# Editing a minibinder against UDP-glucose 4-epimerase

Target, UDP-glucose 4-epimerase: MAYTRVDITENAEKALKELKLKHGSVIFHLSGGCCDGSSPMLLPKEDFYLDESDIFMGEIGGVKFYMNEAQFEYWKHTHLTIDITEGRGSSFSLEIPEGYRFVVKSRLLTKEEEHHFNK

Starting binder: SIREFIEAVRDLIELLRFMAEMIRRMEKRGVSEEEVRNFLRRMKPYLIEDLRRVEEALEEILN

Co-folded model of the target and the binder:
């Protein structure tokens, strides 16, 4: 059985496909604050310089998803689902000029998931 | 509105923090000055737009 740490909704994946066609290679990164700055950013891969503080969470819609270590401590007992909504944010996230934003929905990991991911 | 101003300021701060962190990482990797310049050229339109939003929201409050 395959366990995932991050998933994507059908609507968000549709938007992601269009953004990939427009912008090429992209990544997701979650580095904001907890409540108001917790939105994941979709960024051109060439604009993002990975280092040891970035935690790989999984791949959604063919796009790698990272978060920094500080955010991981906050999210480490949760499963994340990336969805999409109407809204605004910083213009350097690639979806924002299109009139929408990616958002995080979360739930607690099950006992089986917790054992698998946090042995 | 004041809310719109605060949101625009937050978005600008988020961009500036991102740019500063990526520059720090580029320096740590020892990338060329030209590569840093190219990164800044790519970021410039986003910075200009975020600044425009802040100025526009401020004008709405003051007028």
């Amino acid at each position: 059985m395959a366990y995932t740490r991050v998933d994507i909704t059908e609507n968000a994946e549709k938007a992601l496909k269009e953004l990939k066609l427009k912008h090429g290679s992209v990544i997701f990164h979650l580095s904001g604050g907890c409540c108001d700055g917790s939105s994941p950013m979709l960024l051109p891969k060439e604009d993002f310089y990975l280092d040891e503080s970035d935690i790989f969470m999984g791949e959604i819609g063919g796009v790698k998803f990272y978060m920094n270590e500080a955010q991981f401590e906050y999210w480490k007992h949760t499963h994340l689902t990336i969805d999409i909504t109407e809204g605004r944010g910083s213009s350097f996230s690639l979806e924002i000029p299109e009139g929408y934003r990616f958002v995080v929905k979360s739930r607690l990991l099950t006992k089986e998931e917790e054992h698998h991911f946090n042995k | 509105s004041i809310r719109e101003f605060i949101e625009a300021v937050r978005d600008l701060i988020e961009l500036l923090r991102f740019m500063a962190e990526m520059i720090r990482r580029m320096e740590k990797r020892g990338v060329s000055e030209e590569e840093v310049r190219n990164f800044l050229r790519r970021m410039k339109p986003y910075l200009i737009e975020d600044l425009r939003r802040v100025e526009e929201a401020l004008e709405e409050i003051l007028n």

The two-helix binder lay mainly across two stretches of the target. One, target E46 to D54, was rich in acids and included the aromatic F48 and Y49. The other, target R88 to F92, was a loop with small residues between an arginine and a phenylalanine. All structures here were modeled, so every effect on binding is a prediction, not a measurement.

Each variant was built on and compared with the template, the best design so far. Residues belong to the binder unless marked as the target's.

## 1. F18->M and M22->L

Put simply, F18->M with M22->L made the binder stick far less tightly in the prediction. In helix 1, F18 had packed against target L43, F48 and F92, and M22 against target F48 and Y49. The variant could not be placed reliably, which suggests that this patch needed particular shapes as well as hydrophobicity. Neither edit was kept.

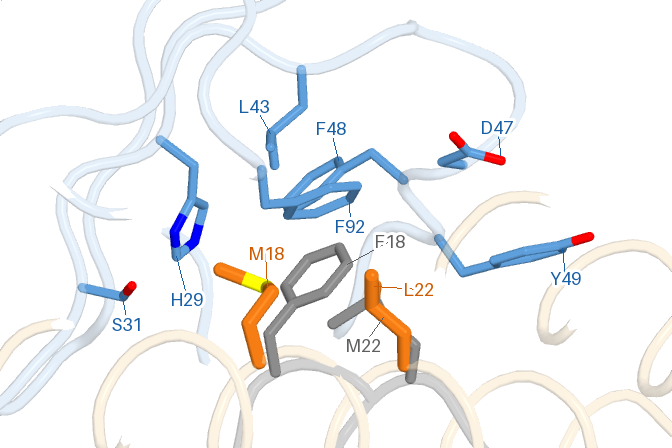
F18->M and M22->L, with old side chains gray, new ones orange and target residues, including L43, F48, Y49 and F92, blue. Here and below, any dashes link polar atoms that lie close in one sampled model; the text goes by what most predictions agree on, which may be fewer bonds.

## 2. F18->Y and R53->M

F18->Y with R53->M was flagged for lower predicted affinity and dropped. Y18 hydrogen-bonded to the backbone of target D47 but lost the packing on target F48. M53 removed a like-charge pairing with target R88, yet hardly reached that residue. A hydroxyl in a hydrophobic patch may have been costly, though either edit could have been responsible.

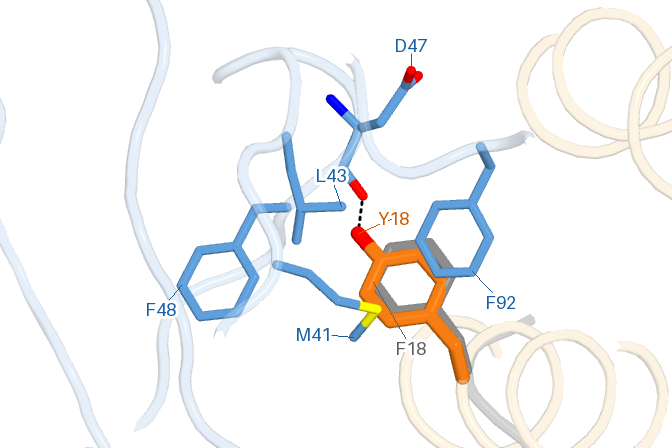
F18->Y among target L43, D47, F48 and F92.

## 3. R25->M and Y46->Q

R25->M and Y46->Q were tried, and predicted affinity worsened sharply. R25 had formed salt bridges with target D51 and D54 and hydrogen bonds with target S53 and the Y49 backbone. Y46 had rested on target S91 and F92. No dependable pose emerged, plausibly because the edits removed both a charged network and a packing ring. The template stood.

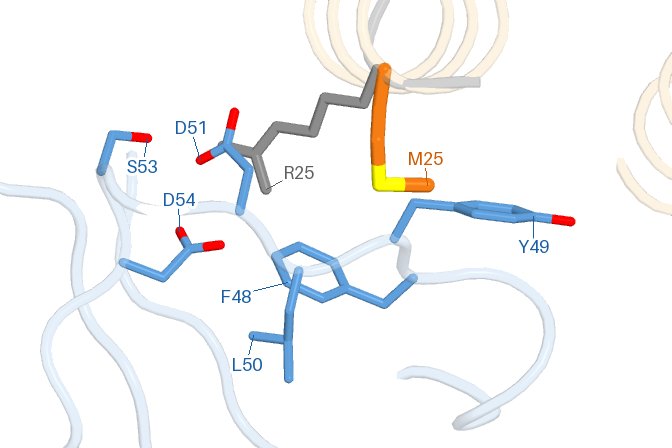
R25->M, overlaid on the template's pose, near target Y49, D51, S53 and D54.

## 4. R29->Q and I61->V

With R29->Q and I61->V, the modeled binder held the target about as firmly. Q29 preserved the arginine's hydrogen bond to the backbone of target L50 but gave up its packing on target Y49. Position 61 made no lasting contact in either form. Neither edit was carried forward.

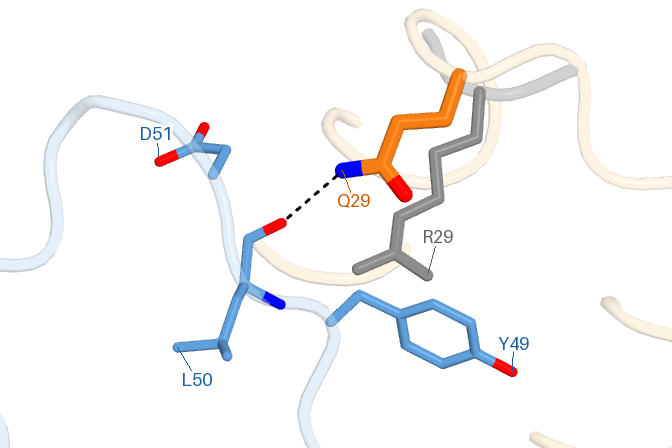
R29->Q beside target Y49, L50 and D51.

## 5. E14->Y and R25->F

For E14->Y with R25->F, predicted binding was greatly weakened relative to the template, which stayed. E14 had lain against target M41, and the variant had no trustworthy pose to compare. This second uncharged replacement for R25 suggested that target D51 and D54 needed a positive partner, although R25 was never edited alone.

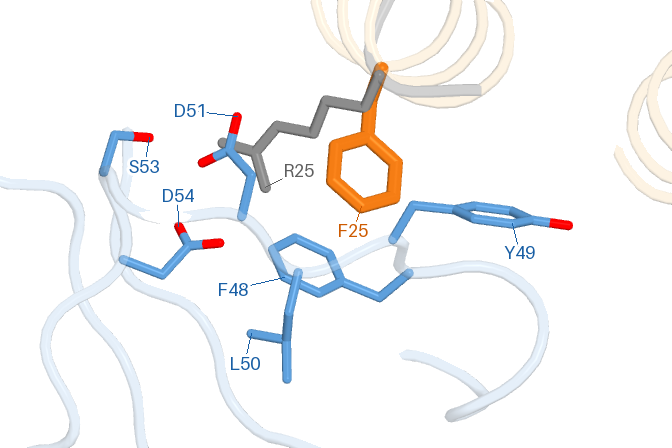
R25->F, overlaid on the template's pose, near target Y49, D51, S53 and D54.

## 6. F39->W and M43->Q

In short, F39->W with M43->Q was predicted to make the binder stick more tightly. Both original helix 2 residues had packed against target D47. W39 kept that contact and added a hydrogen bond to the same residue's backbone, something an indole NH can do and phenylalanine cannot. Q43 only grazed it.

Elsewhere, backbone hydrogen bonds appeared from D11 to target S90 and from Y46 to target S91, while E14 and R42 lost packing. The gain belonged to the pair, and this variant became the template.

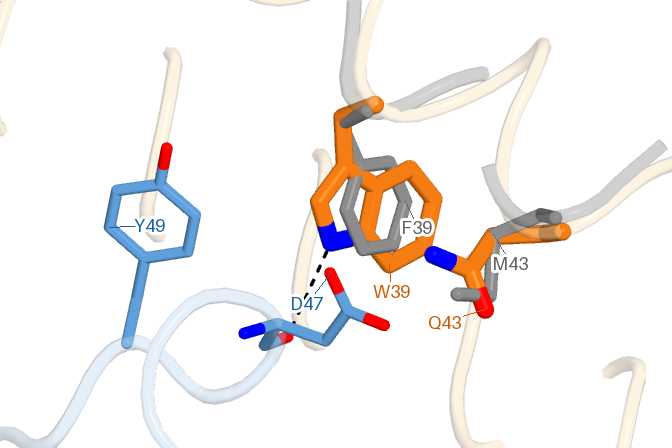
F39->W and M43->Q beside target D47 and Y49.

## 7. R10->H and R53->Y

The affinity prediction for R10->H with R53->Y came back roughly flat. Neither residue at position 10 engaged the target steadily. Y53 packed against target R88 without the like charge but lost a hydrogen bond to the backbone of target G89, so the effects may have canceled. The template stayed.

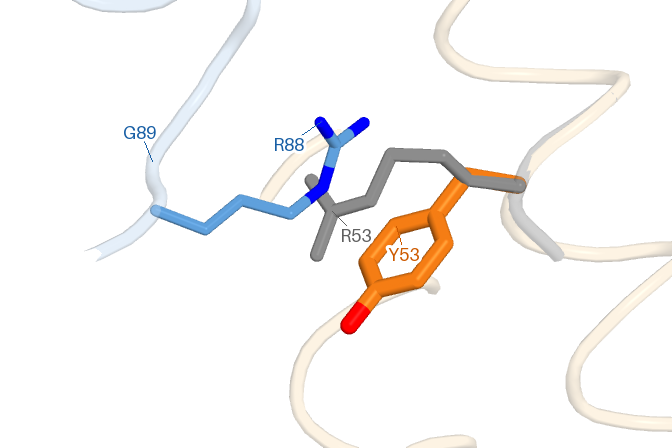
R53->Y beside target R88 and G89.

## 8. L15->F and R29->I

After L15->F and R29->I, predicted affinity was about maintained. F15 lay against target F92 as leucine had, with no evident benefit from the larger ring. I29 retained packing on target Y49, but its hydrocarbon side chain could not hydrogen-bond to target L50. Both edits were set aside.

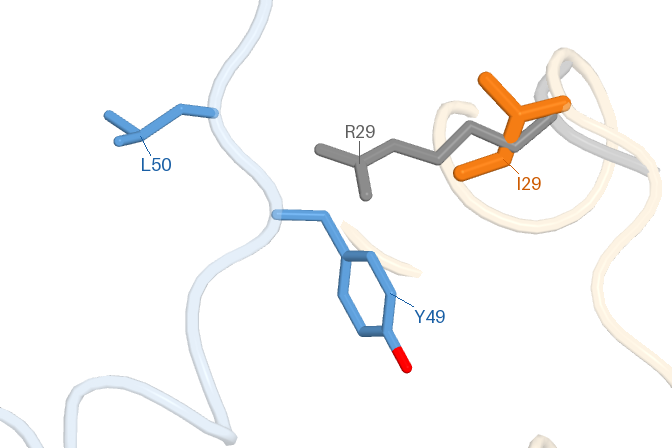
R29->I beside target Y49 and L50.

## 9. R10->V and R17->H

With R10->V and R17->H, the binder was expected to hold on about as firmly. V10 found a contact with target C35, while H17 lost the arginine's faint touch on target G33. Both helix 1 positions seemed peripheral, and the template was unchanged.

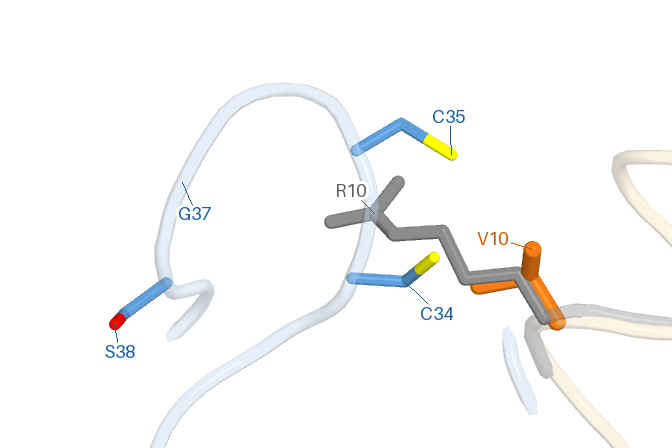
R10->V near target C34, C35, G37 and S38.

## 10. R29->Q and W39->F

For R29->Q with W39->F, computed binding was essentially unchanged from the template. Q29 again bonded to the backbone of target L50. F39 still packed against target D47 but lost the hydrogen bond to it. This tolerated reversal suggested that tryptophan alone did not explain the gain in variant 6. The template kept R29 and W39.

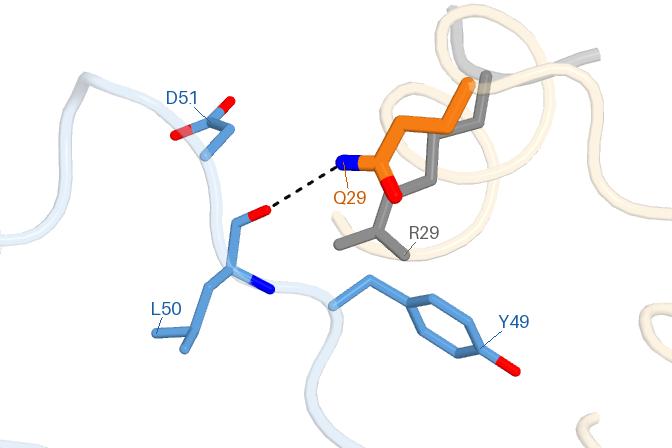
R29->Q near target Y49, L50 and D51.

## 11. Q43->E and E49->A

Put simply, Q43->E with E49->A made the modeled binder stick less tightly. E43 set a negative charge near target D47, which the neutral glutamine had only brushed. A49 gave up a salt bridge with target R88 and most of the contact with target S91. Added repulsion, lost attraction or both could explain the decline, and the pair was discarded.

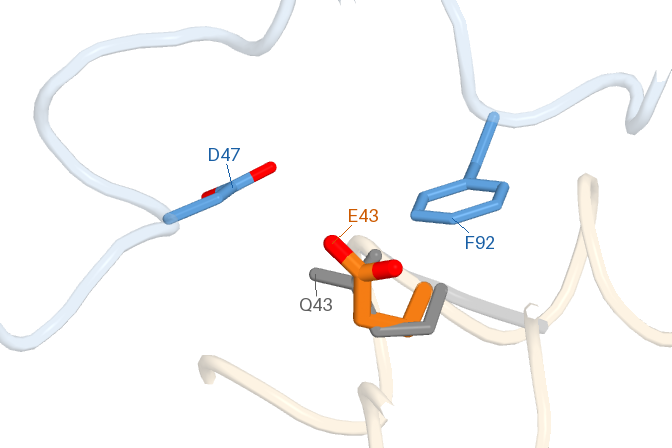
Q43->E near target D47 and F92.

## 12. E14->R and R29->Q

Predicted affinity read about level for E14->R with R29->Q. Where E14 had only skimmed the surface, R14 packed against target M41 and F92 and hydrogen-bonded to the backbone of target S39. Q29 behaved as before. Hydrogen bonds from Y46 to target S91 and from R53 to target G89 disappeared, perhaps offsetting the new contacts. The template stood.

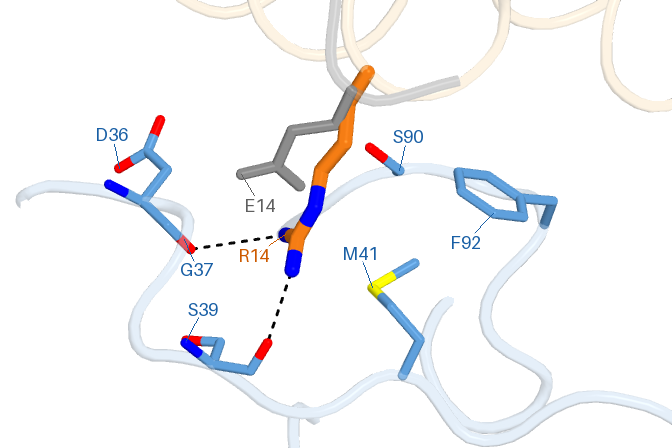
E14->R among target S39, M41, S90 and F92.

## 13. R3->E and R29->Q

R3->E and R29->Q were tried, and computed affinity held roughly steady. Position 3 had no stable contact with either charge, which probably made the reversal harmless. Q29 kept the bond to target L50, and V31, in the binder's loop, picked up packing on target Y49. Neither edit was adopted.

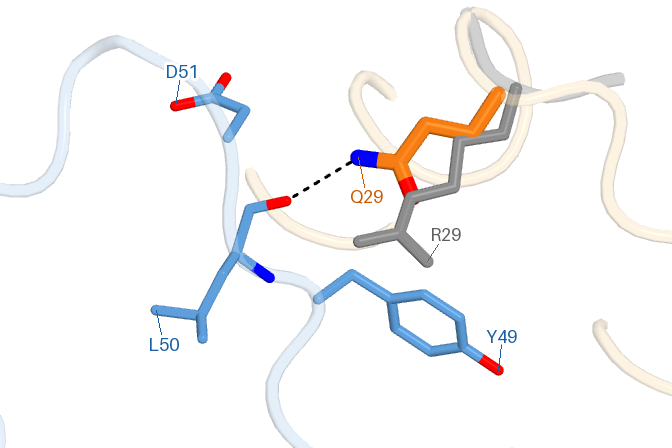
R29->Q with target Y49, L50 and D51.

## 14. F18->Y and W39->Y

With F18->Y and W39->Y, the binder held the target less firmly in the prediction. Y18 hydrogen-bonded to target H29 and reached target S31 and M41, but again lost target F48. Y39 packed against target D47 without the backbone bond. Both Y18 variants had now declined, hinting that new polar bonds did not make up for phenylalanine's fit. The edits were dropped.

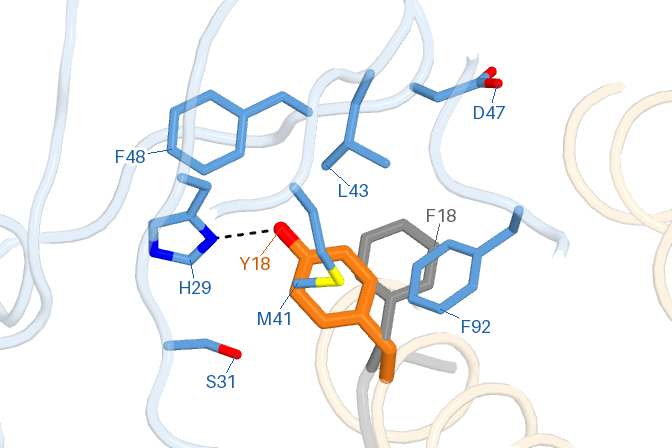
F18->Y among target H29, S31, M41, L43, F48 and F92.

## 15. L15->M and R29->L

For L15->M with R29->L, predicted binding was about the same as the template's. M15 preserved the contact with target F92, and L29 lay on target Y49 without bonding to target L50. Both positions appeared to accept several side chains, and the template stayed.

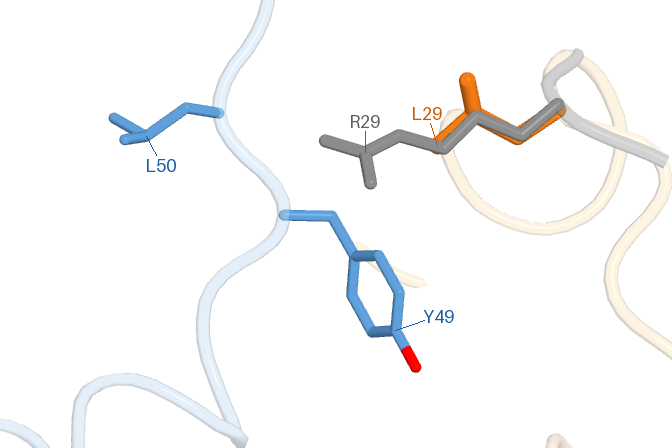
R29->L beside target Y49 and L50.

## 16. R29->Q and Y46->H

In short, R29->Q with Y46->H was predicted to make the binder stick more tightly. H46 kept a ring against target S91 and F92, and a side-chain hydrogen bond to target S91 replaced the earlier backbone one. Q29 held the backbone of target L50, while V31 gained packing on target Y49, R42 on target E46 and D50 on target S90.

Earlier Q29 variants had all been neutral, so the compact, polar histidine was the likelier contributor, though it was never tested alone. This variant became the template.

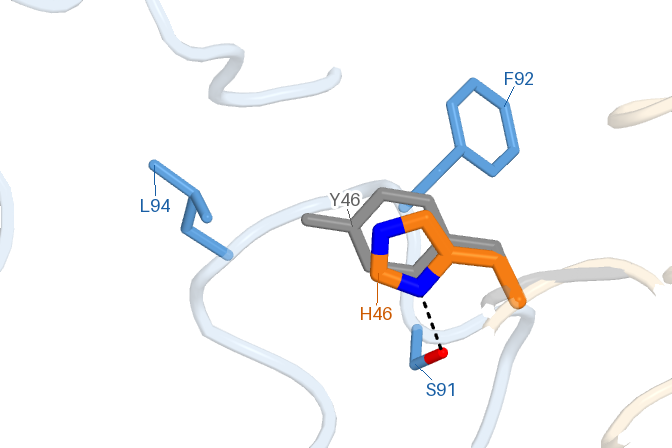
Y46->H beside target S91, F92 and L94.

## 17. M26->W and K28->H

M26->W with K28->H was flagged for a large fall in predicted affinity. W26 still packed against target Y49, but H28 lost the lysine's salt bridge with target E52, and the bond from H46 to target S91 vanished. The missing charge may have mattered, or tryptophan's bulk may have shifted the binder. Neither edit was kept.

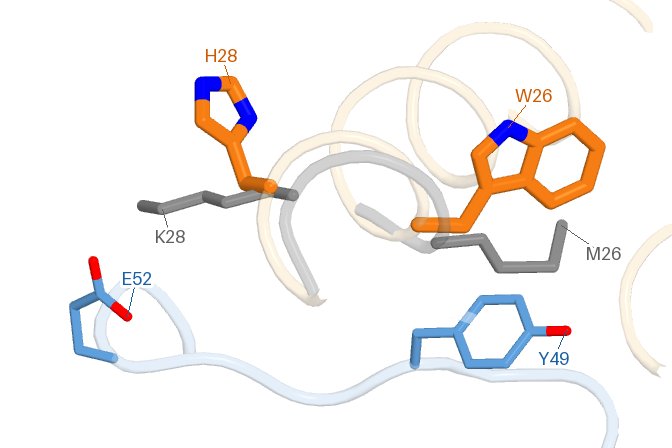
M26->W and K28->H beside target Y49 and E52.

## 18. Q29->M and H46->M

After Q29->M and H46->M, predicted affinity worsened. M29 traded the bond to target L50 for packing on target Y49. M46 still lay on target S91 and F92 but made only a backbone hydrogen bond to the serine. Since hydrophobic residues had been tolerated at position 29, losing histidine seemed the more probable cause. The template stood.

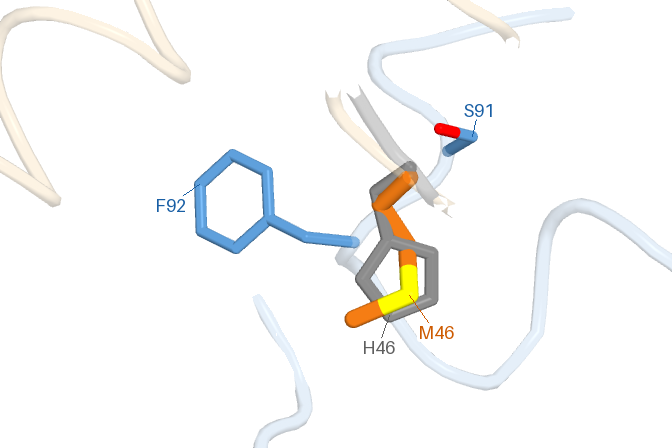
H46->M beside target S91 and F92.

## 19. M26->F and R53->Q

With M26->F and R53->Q, the modeled binder held the target about as firmly. F26 packed against target Y49 as methionine had, so a ring could apparently fit there. Q53 replaced the like-charge pairing with target R88 by a hydrogen bond but lost the bond to target G89, possibly an even trade. The edits were not carried forward.

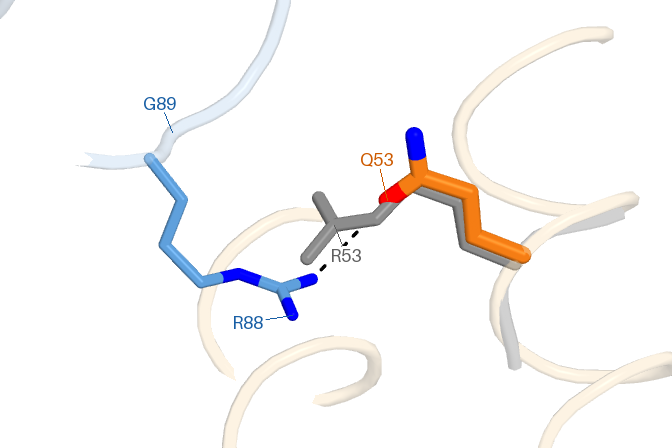
R53->Q beside target R88 and G89.

## The final design

The best design was variant 16: SIREFIEAVRDLIELLRFMAEMIRRMEKQGVSEEEVRNWLRRQKPHLIEDLRRVEEALEEILN

It carried R29->Q, F39->W, M43->Q and Y46->H, and its predicted binding was far better than the starting binder's. Its interface was modeled with confidence, and in it Q43 hydrogen-bonded to target D47.

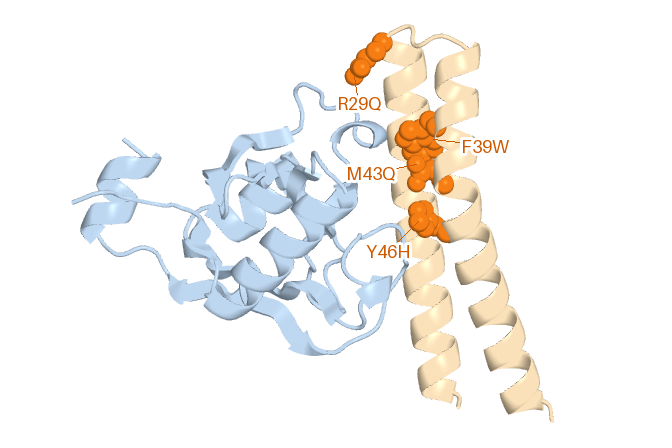
The final complex, with the target pale blue, the binder pale orange and side chains that differ from the start as orange spheres.

## What this target wants from a binder

Because edits came in pairs, preferences at single positions remain inferences. The predictions favored a hydrophobic center, with F18 and M22 against target F48, Y49 and F92, flanked by more tolerant nonpolar residues at positions 15 and 26. Along the acidic stretch they favored keeping positive charges: R25 for target D51 and D54, and K28 for target E52. R42, never edited, paired with target E46 and D47.

On helix 2, the predictions favored an aromatic residue at 39 with a neutral glutamine at 43 beside target D47, and a histidine at 46 that both packed and hydrogen-bonded at target S91. Position 29 accepted polar or hydrophobic side chains, and edits at 3, 10, 17 and 61 made little difference.

The predictions argued against tyrosine at 18, reshaping 18 and 22 together, and removing the charge at 25. They also disfavored an acid at 43 combined with loss of E49, tryptophan at 26 combined with loss of K28, and variants without a ring at 46.